The target is a general stress protein FMN-binding split barrel domain-containing protein from Hoeflea.

Target sequence: MTQIDRNHVWDMIEDMRVCMLVTWDGSRQSARPMGPMPIRDENAIYFFTDVKAEKDDQIREFPIVTLAYVDTSNNDYVSLTGTATLTNDRRKIEQLWSPVMKTWWEDAHDENIRLIKVVPEDAQAWDGPGGLVASVKMAAAAAGMGEVDLGESAKVKM

Starting minibinder sequence: SLEKQRALVNLFALDFIYEFMIKALEEEIKIVEQAIERVENSENKNKALLKFLYKLKKILEDFLQETKDSLKEAQRQIRILMQ

Backbone model:
């Protein structure tokens, strides 16, 4: 079995820009894509959320969550379970703010902004063994297939 | 219970991950199969390359089967806990 330690998990999630946040809604699981902000020194992963979001009530009642990270291009996967809390820490919100957030809020002072703070407790990770993606690409090249695209992109004419 | 809820959110994350892993592995296997076909159909059948390609295919197939087995177990555990 591949030996993966805590630092390796942090290395992986710091390179991943999106995860699925899995919560419990009282009767079933619920999941949505979120943008994680991992802070290794704090042993925490932060997410921006809106005070009106339905997942906030779910977290308040059932604070155990799982973050599912998927990167099929590199065959990197992480399942990370931890305890989530909601916070209105204005200093932390301003510290973590970036211009990309203007898609959702005008600036960091928007009163509706909240943070979800996840403290990791355990994780399972798959770092594609022995560079399998690279091996498949090299195999295709050796067979004269040219460069293969293991991540599919579609060009759509409108 | 909290333990049941913790298990369910973890199992759903695993189910989600395994489904993506399976799709990626199936695509990788298809590419290796195409490579094998091209080398086998070439005038100069590179024997060392074919041996490597079949070994790589076996590695991918074993990982795919392991992942499928893990998905089945996760789904079984979900059904038990949702009873």
């Amino acid at each position: 079995m591949t030996q993966i330690d805590r630092n390796h998990v942090w290395d992986m999630i710091e390179d991943m820009r999106v995860c699925m946040l899995v919560t419990w809604d009282g009767s079933r699981q619920s999941a949505r894509p979120m943008g994680p902000m991992p802070i290794r020194d704090e042993n925490a992963i932060y997410f921006f959320t809106d005070v009106k979001a339905e997942k906030d009530d779910q977290i308040r009642e059932f604070p155990i969550v799982t973050l599912a990270y998927v990167d099929t291009s590199n065959n990197d996967y992480v399942s990370l379970t931890g305890t989530a809390t909601l916070t209105n820490d204005r200093r932390k919100i301003e510290q973590l703010w970036s211009p990309v957030m203007k898609t959702w809020w005008e600036d960091a002072h928007d009163e509706n902004i909240r943070l979800i703070k996840v403290v990791p407790e355990d994780a399972q990770a798959w770092d594609g063994p022995g560079g399998l993606v690279a091996s498949v690409k090299m195999a295709a090249a050796a067979a004269g297939m040219g460069e293969v695209d293991l991540g599919e992109s579609a060009k759509v004419k409108m | 219970s909290l333990e049941k809820q913790r298990a369910l959110v973890n199992l759903f994350a695993l189910d989600f991950i395994y489904e993506f892993m399976i799709k990626a592995l199936e695509e990788e296997i298809k590419i290796v199969e195409q490579a094998i076909e091209r080398v086998e159909n070439s005038e100069n059948k590179n024997k060392a390359l074919l041996k490597f390609l079949y070994k790589l295919k076996k590695i991918l197939e074993d990982f795919l089967q392991e992942t499928k087995d893990s998905l089945k177990e996760a789904q079984r555990q979900i059904r038990i806990l949702m009873q």

Every structure and binding outcome described here is a computational prediction, not a measurement.

The first mutant is Q5I+F63Y. Q5, in the binder's first helix, lies against target W24 and F62, and F63, in its second helix, rests on target P129. Following Q5I+F63Y, the target is predicted to be bound far better than by the starting design. Both new side chains keep the same partners, while binder V9 trades target T66 for W24. Isoleucine plausibly suits two aromatic neighbors better than polar glutamine does, but neither substitution is tested alone. This mutant becomes the incumbent.

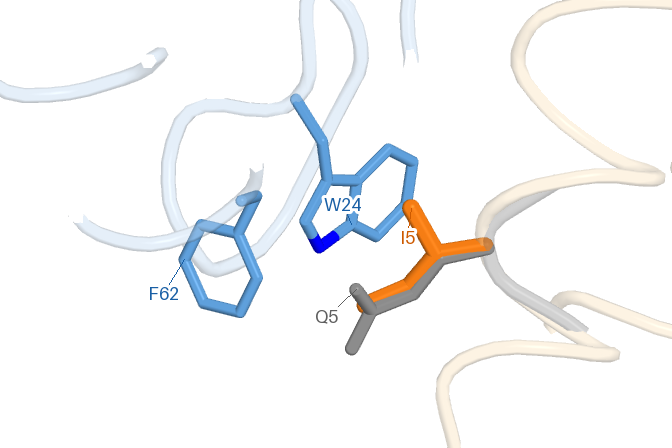
Q5I beside target W24 and F62, with the old side chain gray, the new one orange and target residues blue. Dashes in these pictures mark polar contacts in a single prediction; a bond that most other predictions lack is treated as absent in the text.

Binder E28, in the first helix, hydrogen-bonds to target N75 and touches V136. E28Y yields a binder predicted to be about equivalent to the incumbent, and is not retained. The tyrosine lies against both residues and hydrogen-bonds to the backbone of target T72. One polar contact replaces another, which may explain the even result.

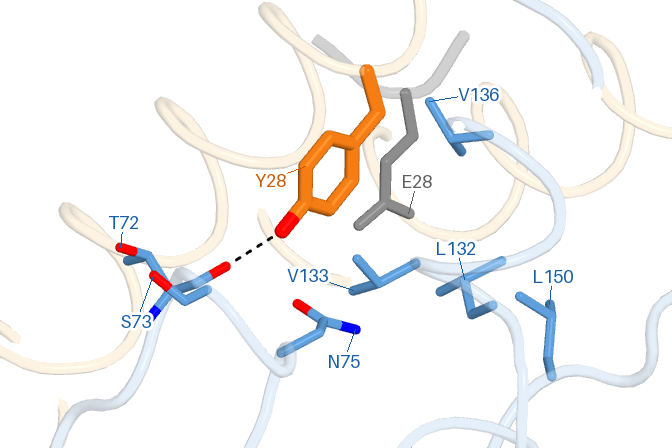
E28Y with target T72, N75 and V136.

R6L+L8K+F12Y alters the early turns of the first helix. R6 forms salt bridges with target E121 and D122 and contacts I64 and T81, L8 touches target W24, and F12 touches target Q29. The predicted effect is strongly unfavorable. L6 contacts only target F62 and I64, K8 adds a backbone hydrogen bond with target Q29, and Y12 additionally reaches target V22 and A31. Binder N10 loses its backbone hydrogen bond with target T66. The missing salt bridges are a likely cost, although any of the substitutions could contribute.

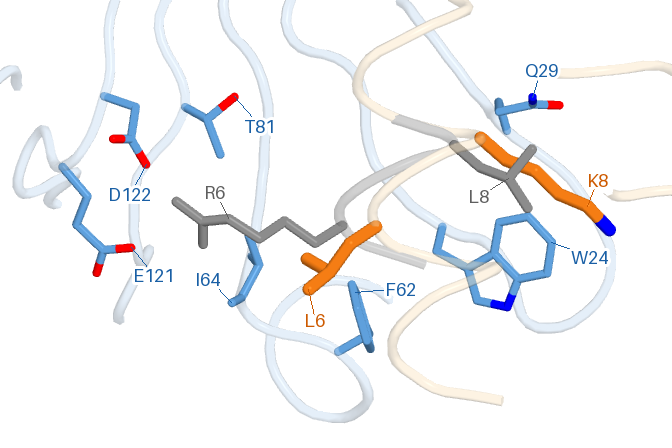
R6L and L8K with target W24, Q29, I64, E121 and D122.

In V9L+F20W, the outgoing valine sits among target V22, T23, W24, I64 and V65, and the phenylalanine lies on target V70 and T72. With this pair, predicted affinity stays about where it was, and the incumbent stands. L9 gives up target V22 and V65, W20 extends to target V156, and binder N10 loses its hydrogen bonds to target T66 and T81. The gains and losses may offset each other.

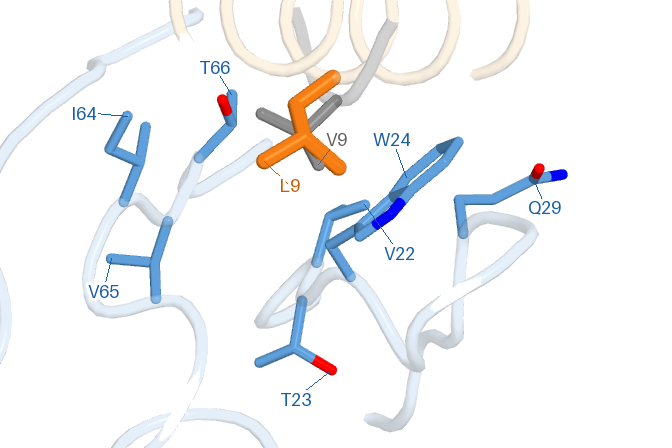
V9L among target V22, T23, W24, I64 and V65.

E27G removes a first-helix side chain that has no persistent contact with the target. In the modelled complex, this is an essentially affinity-neutral change, and it is not adopted. Glycine makes no lasting contact either, so the glutamate appears dispensable for binding.

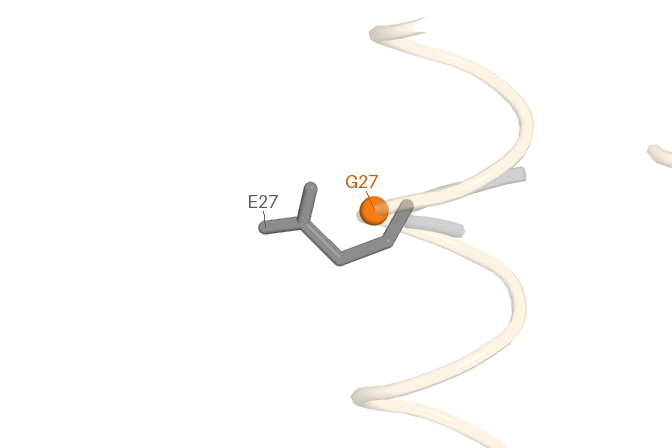
E27G, with no target residue near enough to be drawn.

L49R replaces a second-helix leucine that rests on A142, in a helical part of the target. Under L49R, predicted binding is far worse. The mutant has no reliable bound arrangement, so its contacts cannot be described. A long, charged side chain is probably ill suited to this alanine-rich surface, where it would shed water with little polar compensation.

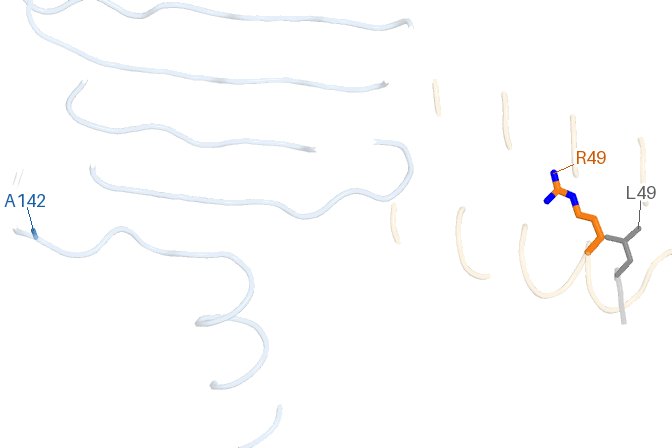
L49R near target A142.

E28D+A35L shortens the glutamate that contacts target N75 and V136, and enlarges a first-helix alanine that only grazes target A139, A143 and M145. Following these substitutions, the target is expected to be bound about as well as by the incumbent, which remains. D28 keeps the hydrogen bond to target N75 and touches V133, while L35 meets target V136. The binder shifts, separating its I31, V32 and Q34 from target V148, V136 and M145, respectively. The larger leucine may rearrange the packing without improving it.

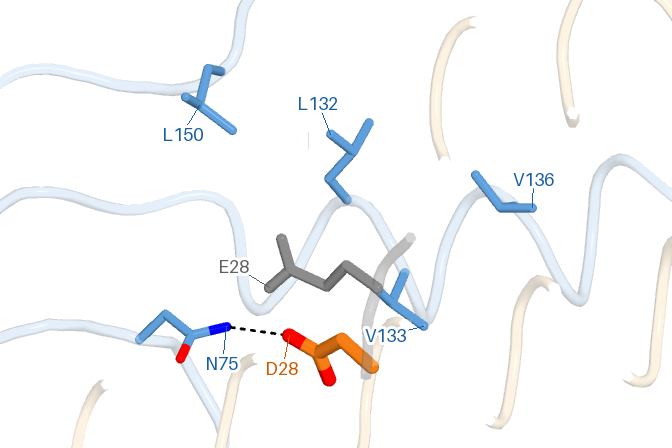
E28D with target N75, V133 and V136.

E26K+E27G+E28Y replaces consecutive binder glutamates, of which only E28 steadily contacts the target, at N75 and V136. The combination yields a binder predicted to be tighter. K26 has no stable partner, G27 just brushes target S153, and Y28 hydrogen-bonds to the target T72 backbone while contacting N75, V136 and L150. Binder Y63 gains target L132, and binder V9 loses W24. Because E27G and E28Y are each neutral alone, the benefit may come from E26K or from the combination, perhaps through reduced negative charge. The contacts do not settle this. All three are carried into the new incumbent.

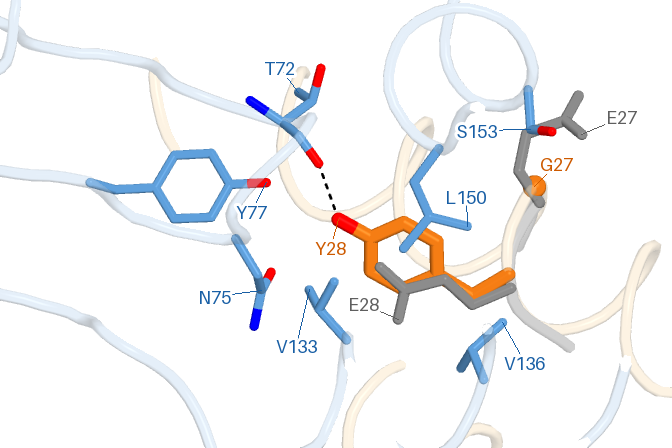
E28Y and E27G with target T72, N75, V136, L150 and S153.

R6L+R38A removes arginines from opposite ends of the first helix. R6 pairs with target E121 and D122, while R38 hydrogen-bonds to the backbone of target G144 and lies along M145. The predicted effect on binding is unfavorable. L6 retains only target I64, and A38 scarcely reaches target A143. Neither can supply the polar interactions of arginine, a likely reason for the decline, though their shares cannot be separated.

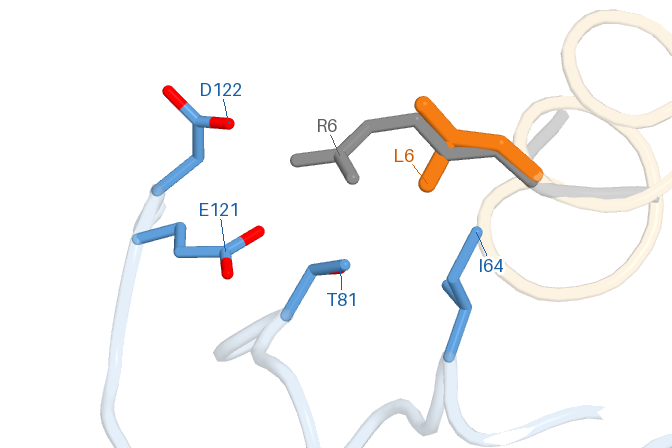
R6L with target I64, T81, E121 and D122.

M21V+I31V+L53V shrinks hydrophobic side chains in both binder helices. M21 contacts target Y77 and W126, I31 contacts target V136 and V148, and L53 contacts target A139. With these substitutions, computed affinity falls. V21 no longer reaches target W126, and V31 loses target V148, while V53 stays on target A139. Valine is probably too short at one or more of these sites, and its lower helix propensity may add to the cost.

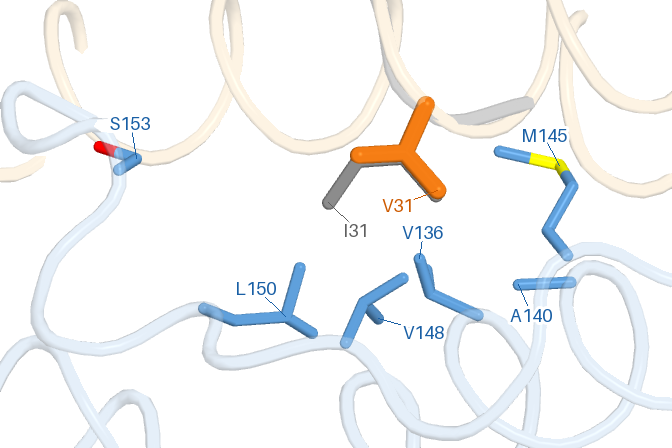
I31V near target V136 and V148.

L49F returns to the binder leucine on target A142. For the complex, this variant is predicted to be roughly affinity-neutral, and leucine is kept. The ring spreads across target A139, A142 and A143, but binder F52 loses its contact with A139, so the added coverage may be canceled. Together with L49R, this suggests that nonpolar character matters more here than exact size.

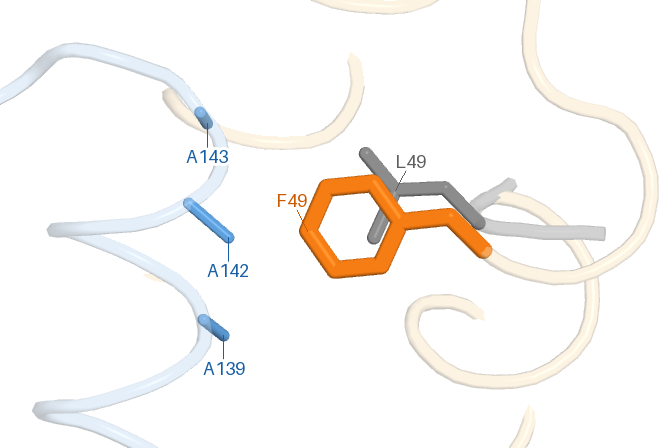
L49F against target A139, A142 and A143.

L60I changes the branching of a second-helix side chain that touches target L132 and V136. Under L60I, predicted binding is better, and the mutant becomes the incumbent. I60 itself contacts only target L132. Elsewhere, binder Y28 gains L132 as binder Y63 releases it, binder I59 gains target P129, and binder V9 regains target W24. The improvement plausibly reflects a better fit of the surrounding side chains.

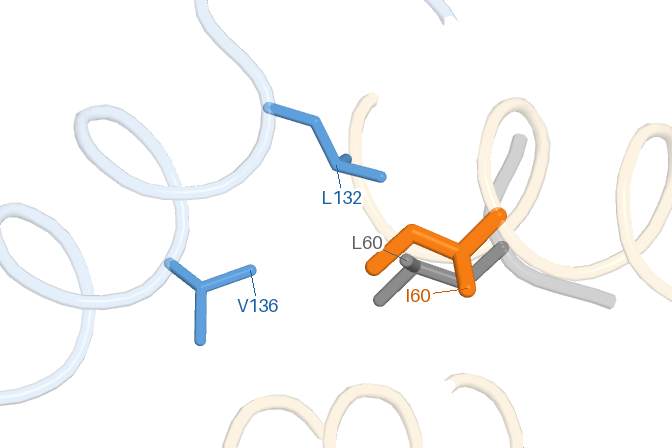
L60I with target L132 and V136.

R6Q+Y18W replaces the binder arginine paired with target E121 and D122, along with a first-helix tyrosine lying on target W126. Following this change, the target is predicted to be bound worse than by the incumbent. W18 stays on target W126, but Q6 keeps only target I64, losing T81 and the salt bridges. Binder V9 picks up target V65 and T66. Every mutant lacking R6 fares worse, which points to a need for its charge, although each also carries other substitutions.

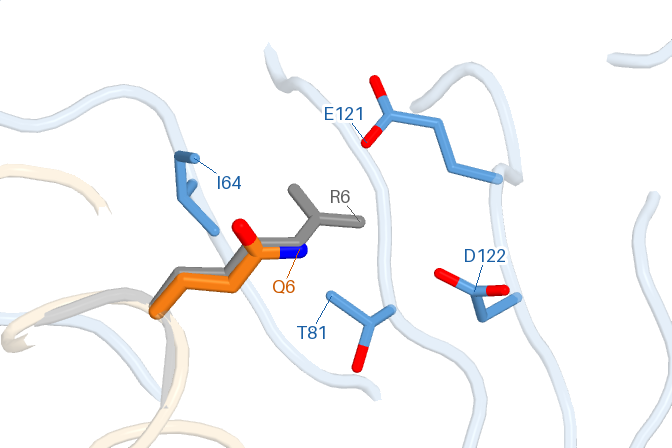
R6Q with target I64, T81, E121 and D122.

I17V+Y28Q+F52V spans both binder helices. I17 sits on the target's sheet against A68, Y77, S79 and W126. Y28 hydrogen-bonds to the target T72 backbone and touches N75, L132 and L150, and F52 covers target A139. The result is a binder predicted to be much looser. V17 keeps only target Y77 and W126, Q28 makes just a hydrogen bond to target N75, and V52 hardly meets the target. Binder I59 and Y63 also lose contacts with the target's G128–P129 loop. Thinner packing at several sites is the likely explanation.

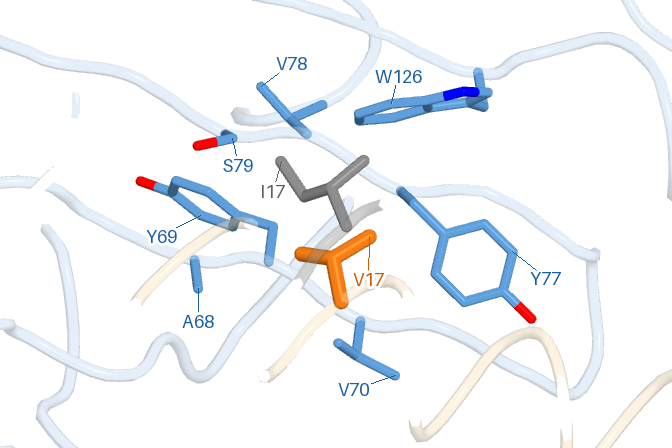
I17V with target A68, Y77, S79 and W126.

I5F+A13Y+Y18L falls within the first helix, where I5 contacts target W24 and F62, A13 contacts target T66, and Y18 contacts target W126. The predicted effect is strongly unfavorable. F5 keeps only target W24, L18 has no lasting partner, and Y13 spreads over target V22, Q29 and T66. Binder V9 loses target V22 and W24. The tyrosine may crowd a closely fitted spot, but the losses at positions 5 and 18 could matter as much.

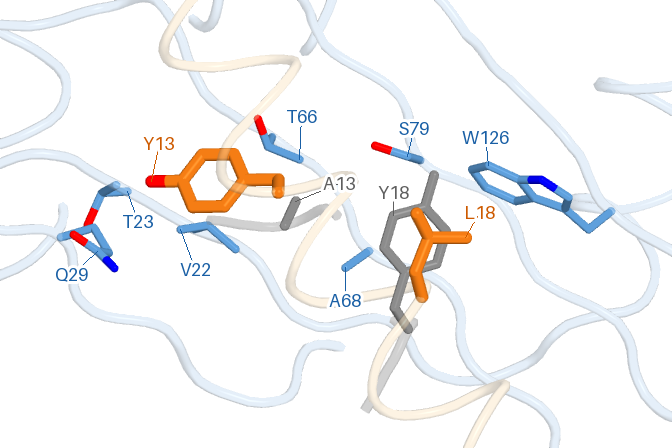
A13Y and Y18L with target V22, Q29, T66 and W126.

N10Q+A24R lengthens two first-helix side chains. In the incumbent, N10 only skims target T66, S79 and T81, and A24 rests on target T72. With this pair, predicted affinity falls. Q10 hydrogen-bonds to target T81 and D122, and R24 stays against target T72, but binder Y28 loses its hydrogen bond to the T72 backbone. The arginine may disturb its neighbor, although the substitutions are not tested separately. The new hydrogen bonds are not enough to improve the design.

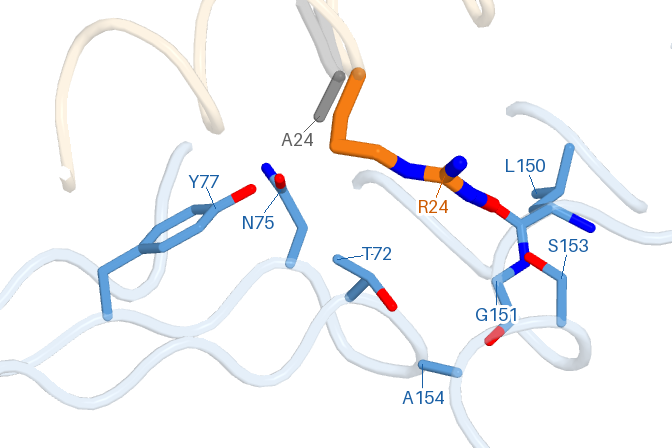
A24R with target T72, N75 and Y77.

The best design overall carries Q5I+E26K+E27G+E28Y+L60I+F63Y. It is predicted to bind far better than the starting design, with a confidently modelled interface.

Final sequence: SLEKIRALVNLFALDFIYEFMIKALKGYIKIVEQAIERVENSENKNKALLKFLYKLKKIIEDYLQETKDSLKEAQRQIRILMQ

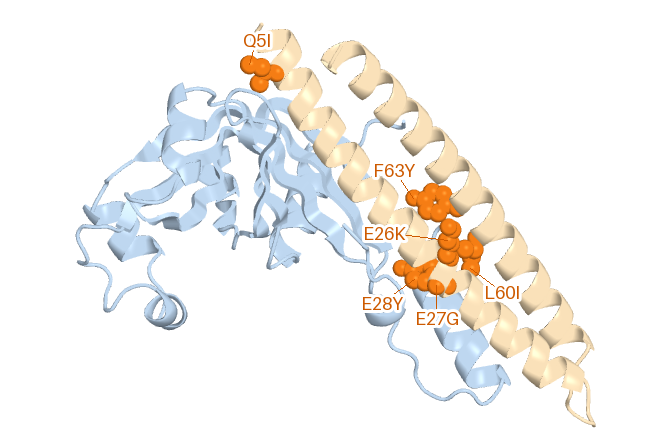
The final complex, with the target pale blue, the binder pale orange and side chains that differ from the start shown as orange spheres.

The predictions favor a largely hydrophobic binding face with polar anchors at either end of the first helix. Against the target's sheet, the preferred design has isoleucine at binder position 5 for target W24 and F62, an aliphatic residue at 9 and a small one at 13. Binder F16 covers target M20, A68 and V70, while I17, an aromatic residue at 18 and M21 gather around target W126. The anchors are binder R6, paired with target E121 and D122, and binder R38, reaching the target G144 backbone. Most of these preferences are inferred from combined substitutions or from contacts alone.

Against the target's helical region, the predictions favor nonpolar side chains at binder positions 31, 52, 53 and 56, leucine or phenylalanine at 49, and isoleucine over leucine at 60. Binder Y63 lies on the target's G128–P129 loop. Binder Y28 links target T72 with L132 and L150, but improves predicted binding only in the company of K26 and G27.

The clearest change to avoid is arginine at binder position 49. The predictions also disfavor combinations that remove R6, trim interface hydrophobic residues to valine, or place bulky side chains at binder positions 13 and 24.